User: The target is the anti-sigma factor antagonist from Microvirga.

Target sequence: MKIALEALDGDAAVLRLDGRLDAAAAPKVQKSLEEALAQGRAHIAVDLDQVSFIDSTGLGTLVSGLKASRRAEGNLRLVAPGAQVRKLLRLTTLDRVFTVSETLEGA

Starting minibinder: SAFEDMDAVLVAMIRLIEARETFNLSEETKDALDTLAQRGARIVLAYLLTELEEDGGVMAEAREFLAEAEALLAKAEAEDNQ

Co-folded model of the target and the binder:
Amino acid sequence: MKIALEALDGDAAVLRLDGRLDAAAAPKVQKSLEEALAQGRAHIAVDLDQVSFIDSTGLGTLVSGLKASRRAEGNLRLVAPGAQVRKLLRLTTLDRVFTVSETLEGA
Amino acid sequence: SAFEDMDAVLVAMIRLIEARETFNLSEETKDALDTLAQRGARIVLAYLLTELEEDGGVMAEAREFLAEAEALLAKAEAEDNQ
Repeated sequence: MKIALEALDGDAAVLRLDGRLDAAAAPKVQKSLEEALAQGRAHIAVDLDQVSFIDSTGLGTLVSGLKASRRAEGNLRLVAPGAQVRKLLRLTTLDRVFTVSETLEGA
Repeated sequence: SAFEDMDAVLVAMIRLIEARETFNLSEETKDALDTLAQRGARIVLAYLLTELEEDGGVMAEAREFLAEAEALLAKAEAEDNQ
């Protein structure tokens, strides 16, 4: 998993993920989300365009990030999730919980 | 921890949904799997809505859900093998 945290204007950030969001990657992704929030970036876009696979641990990392963003009076959005990610969101009904967009501009 | 409990809830929800969709089950067992998976989704939502980082009531509900999920999945697996 390659991870890049990029600050945007205001209190926003984008977290770009490349690879598999699984149990091996989850601790690093969680640290990056915590870092963004510690910098005062309460509005986080998680770019999933290059994410080939997500498991339940990866999904749990996104849920925990969403909760932390909402506690900071922001939100966490998912950008460009692939078909496997969309299927998992739908099956768990978390597609009704996360804001999903196709582009970063919607973030 | 609360994060570990929520991860376990998500794992269990996925297992319930997969069993419901793929196993040869009675309508009663399918309905029980659906009902329990819906309860799991409500626990995750409650976790997201609480202002506390850890909520003892939400965590107790999660652990109770996990115990029930294991029992129901074992029942579903046995039924599928008949």

Model: All structures and outcomes here are computed predictions, with no experimental confirmation.

User: What does Y to M at binder position 47 do to binding?

Model: It weakens predicted binding. Y47, in helix 2, lies against target V63 and K67 and makes a backbone hydrogen bond to K67. Methionine yields no reliable pose, suggesting the ring helps seat the binder.

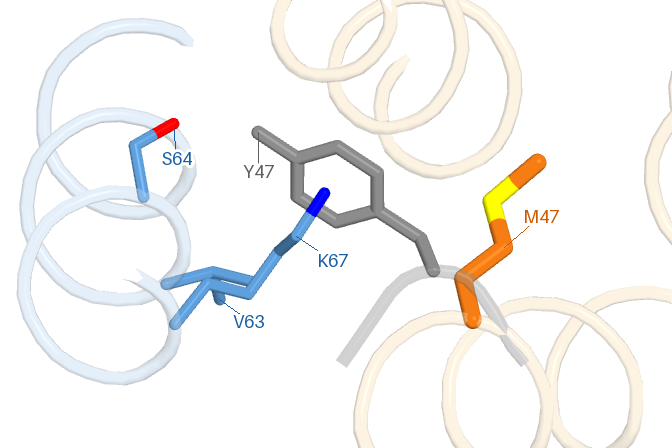
Y to M at position 47, with the old side chain gray, the new orange, and target V63, S64 and K67 blue. Only one of the repeated predictions is pictured each time, with dashes for its possible hydrogen bonds; the description keeps to bonds found in a majority of the models.

User: Suppose L to E at position 48 and L to I at 49 are present. Is the binder poorer?

Model: Yes, it is predicted to be poorer. L48 nestles against target V63, L66, K67 and V97, while L49 only grazes target R70. The variant docks uncertainly. Charge on a greasy patch may be responsible, though neither substitution is isolated.

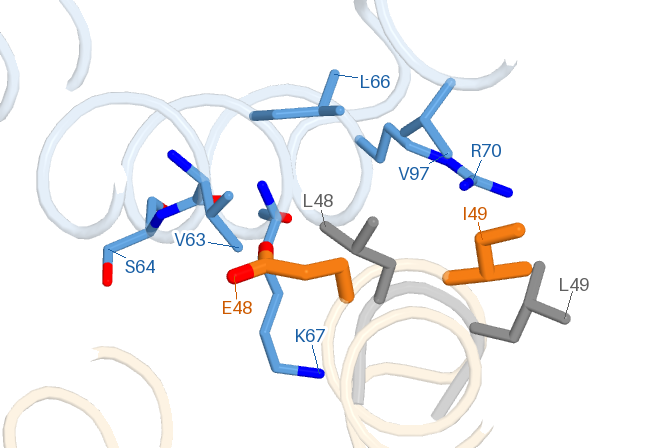
L to E at 48 and L to I at 49, overlaid on the incumbent's pose near target V63, L66 and R70.

User: Is the binder improved by E to R at position 51 and E to K at 53?

Model: It appears not; modelled binding worsens. In the binder's loop, E51 brushes target R71 and E53 forms a salt bridge with it. No dependable pose remains, perhaps because the new positive charges repel R71.

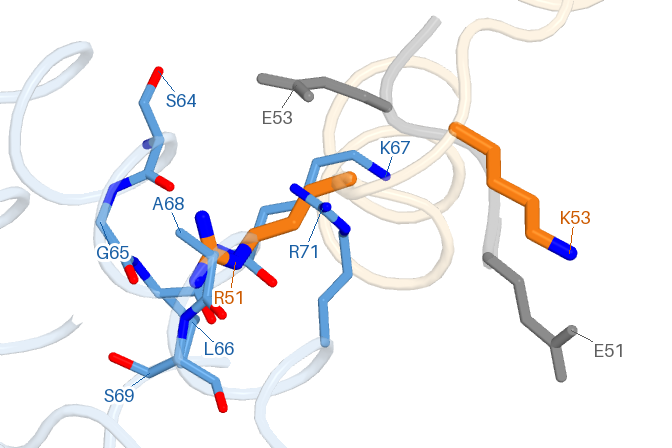
E to R at 51 and E to K at 53, overlaid on the incumbent's pose near target K67 and R71.

User: What do I to G at position 17 and L to D at 52 do?

Model: They greatly strengthen predicted binding, making this variant the incumbent. Position 17, in helix 1, loses most contact with target L91. Position 52 trades a backbone hydrogen bond to target K67 for slight contact with R71. Binder D7 gains a hydrogen bond to target S56, so the binder may settle differently, but neither substitution can be credited alone.

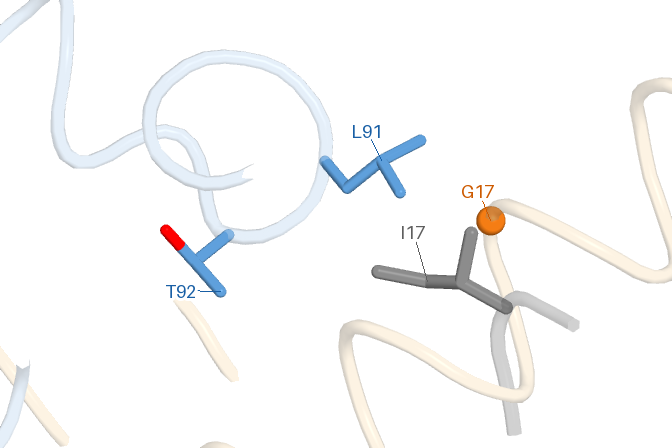
I to G at 17, beside target L91 and T92.

User: With V to Y at position 11 and L to K at 48, is the binder poorer?

Model: Yes, far poorer in the prediction. Y11 meets target S56 more fully than valine, but K48 loses target V63 and approaches R70, where repulsion is plausible. Binder L10, A41 and Y47 also lose packing.

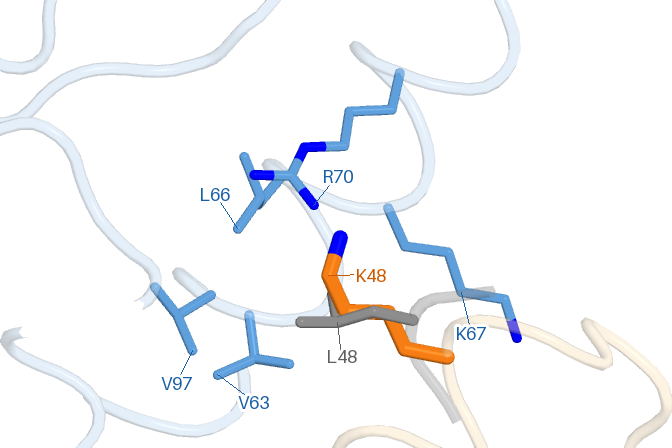
L to K at 48, beside target V63, L66, K67 and R70.

User: Do M to Q at position 13 and E to P at 51 improve it?

Model: Apparently not; expected binding holds steady, and the incumbent stays. Q13 keeps methionine's contact with target T92 and adds a hydrogen bond to its backbone. Proline drops a backbone hydrogen bond to target R71, while binder D52 gains salt bridges to K67 and R71. Gains and losses may cancel.

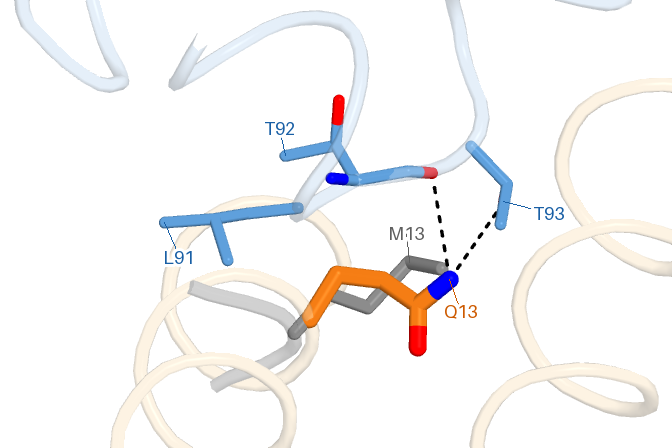
M to Q at 13, beside target L91, T92 and T93.

User: How do I to H at position 14 and E to W at 51 affect binding?

Model: They weaken computed binding. I14 contacts target S56, L88 and T92, whereas histidine keeps only L88. W51 retains the backbone bond to target R71 and adds packing, but binder D7 loses its hydrogen bonds. Helix 1 may fit less well.

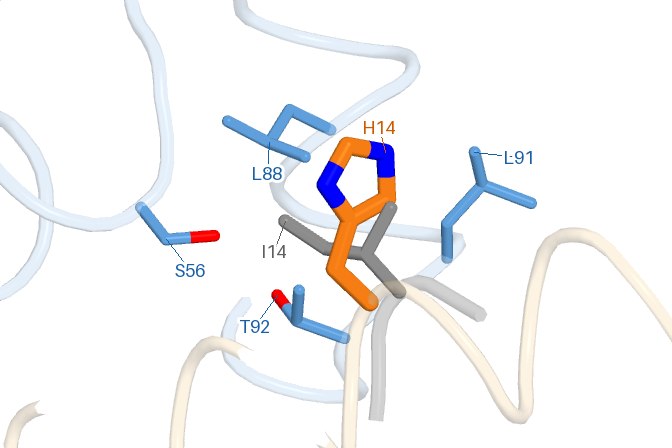
I to H at 14, beside target S56, L88 and T92.

User: Suppose it carries F to Y at position 3 and Y to R at 47. Is it poorer?

Model: Yes, predicted binding falls. Either ring at 3 only skims the target. R47 keeps the backbone bond to target K67 but loses tyrosine's packing against V63 and K67 and brings like charges together, a plausible cause.

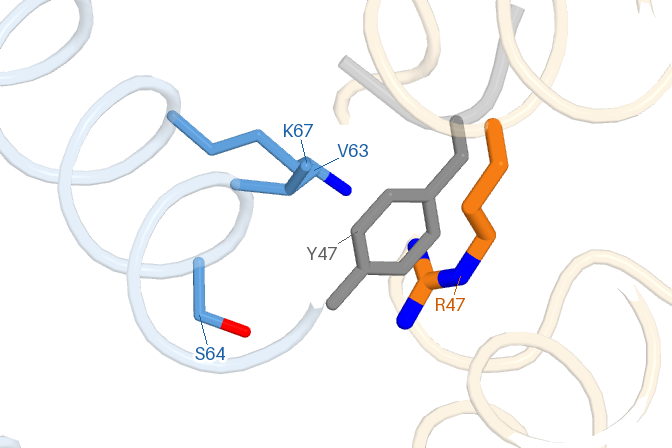
Y to R at 47, beside target V63, S64 and K67.

User: Is it improved by M to W at position 13 and Y to V at 47?

Model: It appears not; modelled binding worsens sharply. The incumbent rests M13 on target T92 and Y47 on target V63 and K67, while the variant cannot be placed reliably. Losing the ring at 47 again looks costly, though tryptophan's bulk may contribute.

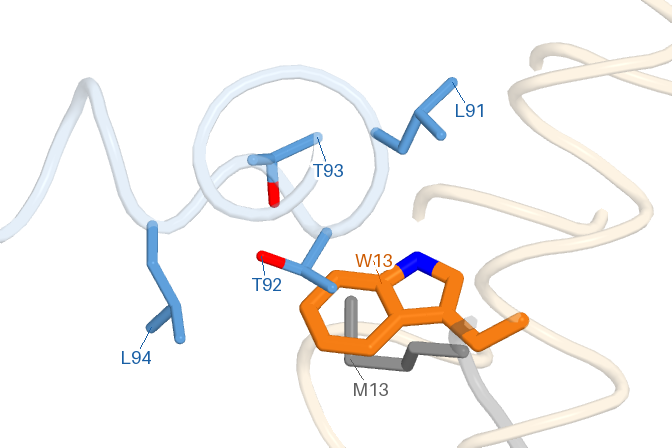
M to W at 13, beside target T92, T93 and L94.

User: What do D to S at position 7 and E to P at 51 do?

Model: They strengthen predicted binding, and both carry forward. Serine gives up aspartate's hydrogen bonds to target S56 and T57, and proline loses the backbone bond to target R71. Binder D52 gains a salt bridge to target K67, but so it does in the neutral variant containing P51, leaving the gain poorly explained.

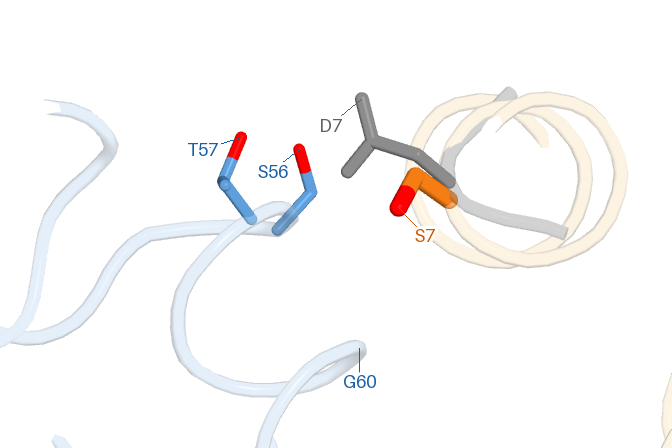
D to S at 7, beside target S56, T57 and G60.

User: Would A to F at position 41 and D to E at 52 make it poorer?

Model: No, it is predicted to be better and becomes the incumbent. In helix 2, F41 extends alanine's contact with target T93 to V97. E52 loses the salt bridge to target K67, while binder Y47 gains a hydrogen bond to target S64. Broader hydrophobic contact may contribute.

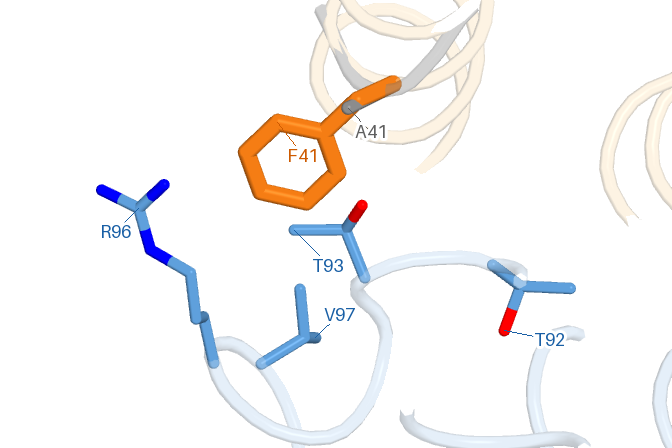
A to F at 41, beside target T93 and V97.

User: Does V to G at position 11 improve it?

Model: It appears so; computed binding strengthens, and glycine is kept. It largely surrenders valine's contact with target S56, yet binder S7 gains a backbone hydrogen bond there, and binder F3 and L10 reach target Q30 and L94, respectively. Removing the side chain may let helix 1 sit closer.

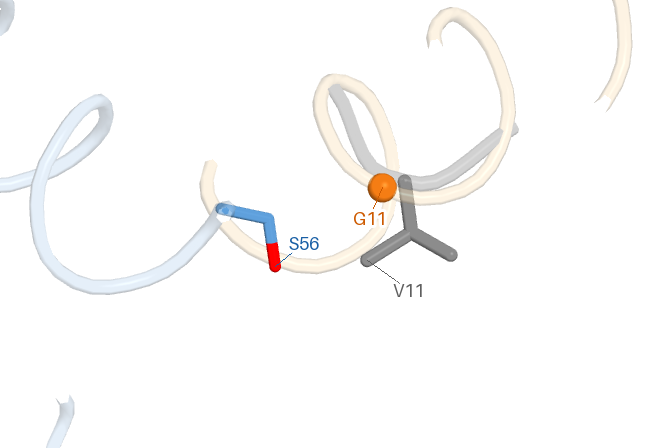
V to G at 11, beside target S56.

User: What do F to T at position 3 and L to E at 10 do?

Model: They greatly weaken predicted binding. F3 covers target Q30, T57, G60 and T61, and L10 sits against target L59, T92 and L94. The variant has no convincing pose, possibly because glutamate is costly to bury among leucines, though the lost ring could matter too.

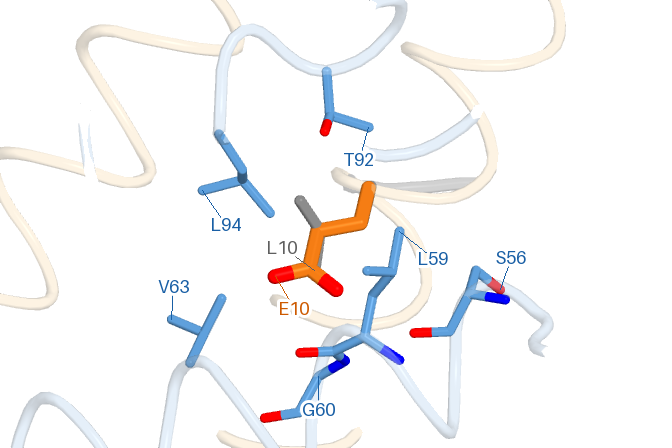
L to E at 10, overlaid on the incumbent's pose near target L59, T92 and L94.

User: Suppose F to L at position 3 and M to S at 13 are present. Is it poorer?

Model: No, it is modelled as about equally good, so the incumbent stays. L3 keeps packing only against target G60, and S13 loses most of methionine's contact with target T92. Neither original side chain seems essential.

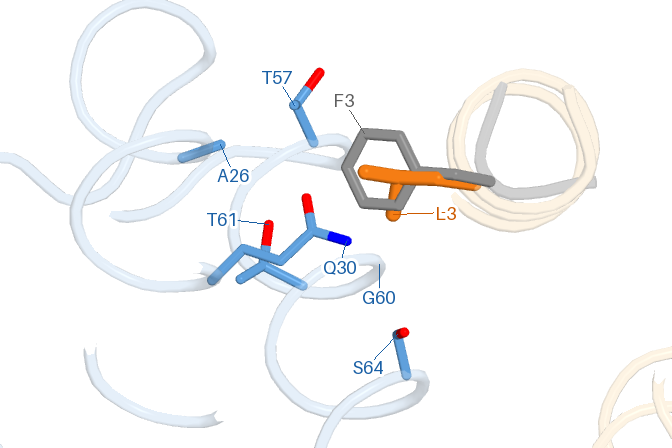
F to L at 3, beside target Q30, T57, G60 and T61.

User: Is it improved by S to Q at position 7 and M to Y at 13?

Model: It appears not; predicted binding worsens. Q7 hydrogen-bonds to target T57 instead of S56, and Y13 adds hydrogen bonds to target T92 and T93. However, binder F3, L10 and Y47 lose contacts, suggesting the larger side chains disturb the fit.

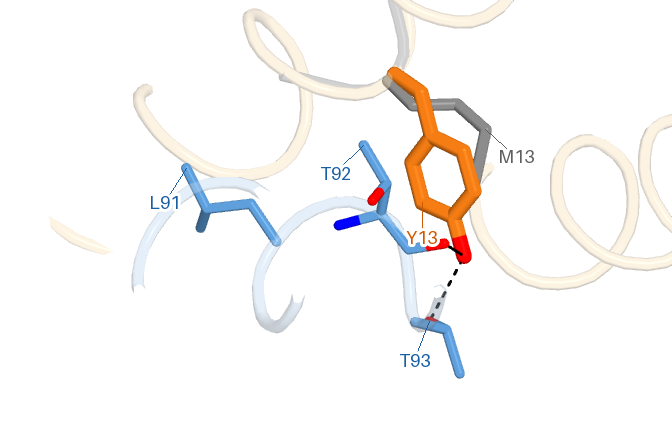
M to Y at 13, beside target L91, T92 and T93.

User: What does E to Q at position 21 do?

Model: Nothing notable; expected binding holds steady, and E21 stays. Glutamine loses the salt bridge from helix 1 to target R90 and merely brushes L91, so that bridge seems dispensable.

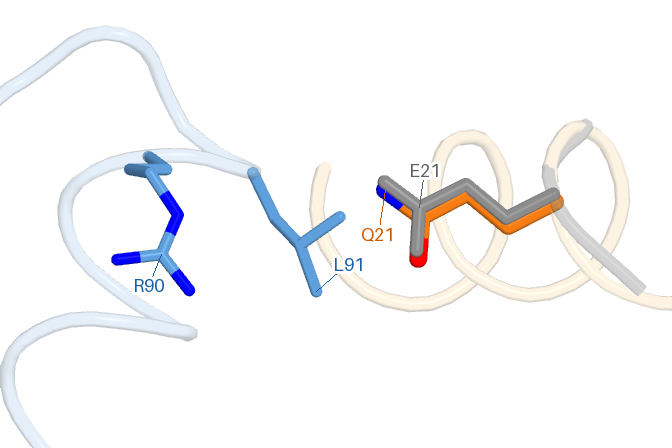
E to Q at 21, beside target R90 and L91.

User: Would E to V at position 21 and L to S at 48 make it poorer?

Model: Yes, predicted binding weakens. V21 has no lasting target contact, and S48 exchanges leucine's packing against target V63, L66 and K67 for a hydrogen bond to R70. New salt bridges from binder E53 and D55 do not rescue it. Since the bridge at 21 seems dispensable, losing leucine is the likelier cause.

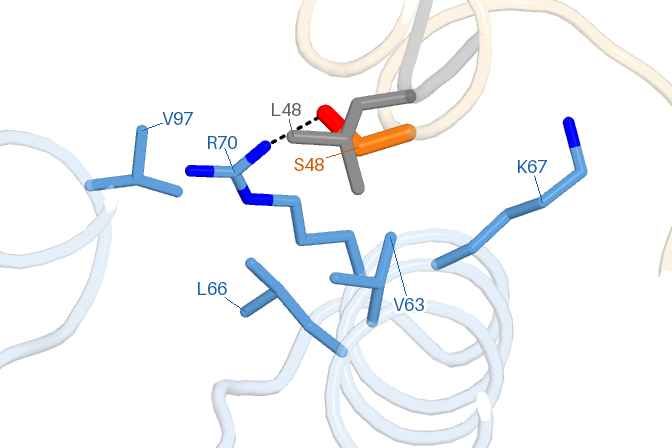
L to S at 48, beside target V63, L66, K67 and R70.

User: Do F to Y at position 3 and V to L at 44 improve it?

Model: Apparently not; computed binding is similar, and neither is kept. Y3 adds hydrogen bonds to target T57 and T61, while binder S7 loses its bond to target S56 and Y47 its bond to target S64, perhaps an even trade. Position 44 stays peripheral.

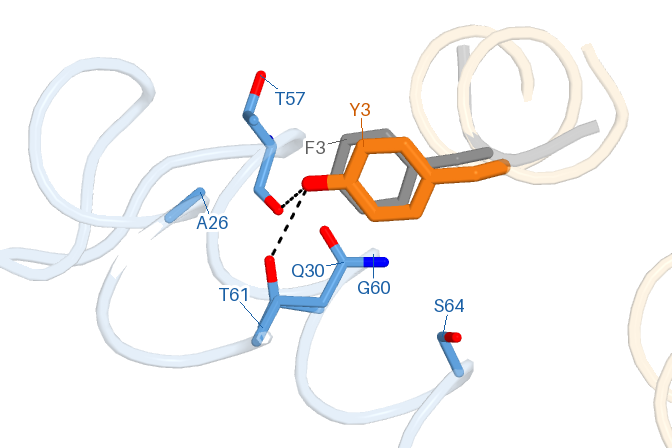
F to Y at 3, beside target T57, G60 and T61.

User: What does F to H at position 41 do?

Model: Predicted binding barely moves, and F41 stays. Histidine keeps target T93 but loses V97, and binder Y47 loses its bond to target S64. Those contacts therefore seem insufficient to explain the earlier gain with F41 and E52.

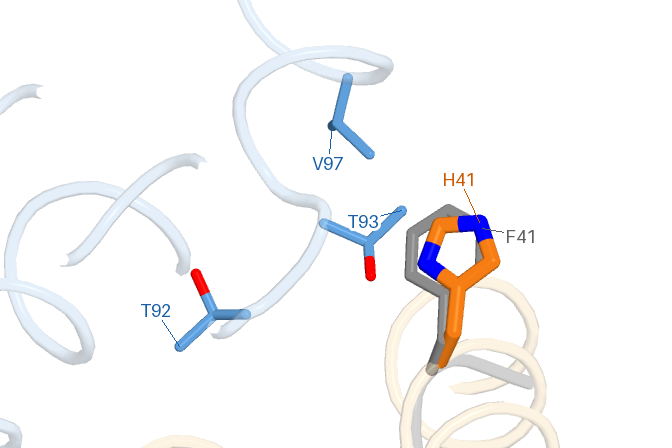
F to H at 41, beside target T92, T93 and V97.

User: Which design ranks best overall?

Model: The incumbent carrying S7, G11, G17, F41, P51 and E52, which has a confidently modelled interface and far better predicted binding than the start.

Its sequence: SAFEDMSAVLGAMIRLGEARETFNLSEETKDALDTLAQRGFRIVLAYLLTPEEEDGGVMAEAREFLAEAEALLAKAEAEDNQ

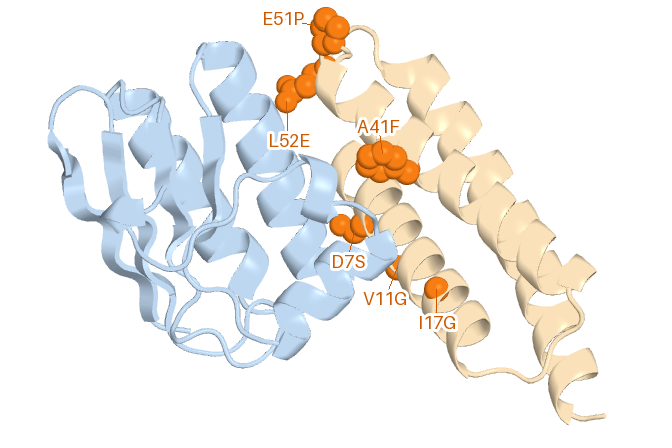
The final complex, with the target pale blue, the binder pale orange, and side chains differing from the start as orange spheres.

User: What does this target want from a binder?

Model: The predictions favor hydrophobic packing from both helices. In helix 2, that means tyrosine at 47 and leucine at 48 against the target patch of V63, L66 and K67. In helix 1, it means leucine at 10 against target L59, T92 and L94, and isoleucine at 14 against target S56, L88 and T92. Small residues at 7 and 11 appear to suit the surface around target S56, and glycine at 17 accompanies a large gain. Positions 3, 21 and 41 tolerate some variety, as does 13, although variants with large aromatics there fare worse.

The predictions disfavor removing the ring at 47, placing polar or charged residues at 10, 14 or 48, and bringing positive charge near target K67, R70 and R71. Extra hydrogen bonds and salt bridges do not reliably help. Most substitutions come in pairs, so the preferences for Y47 and G11 have the most direct support.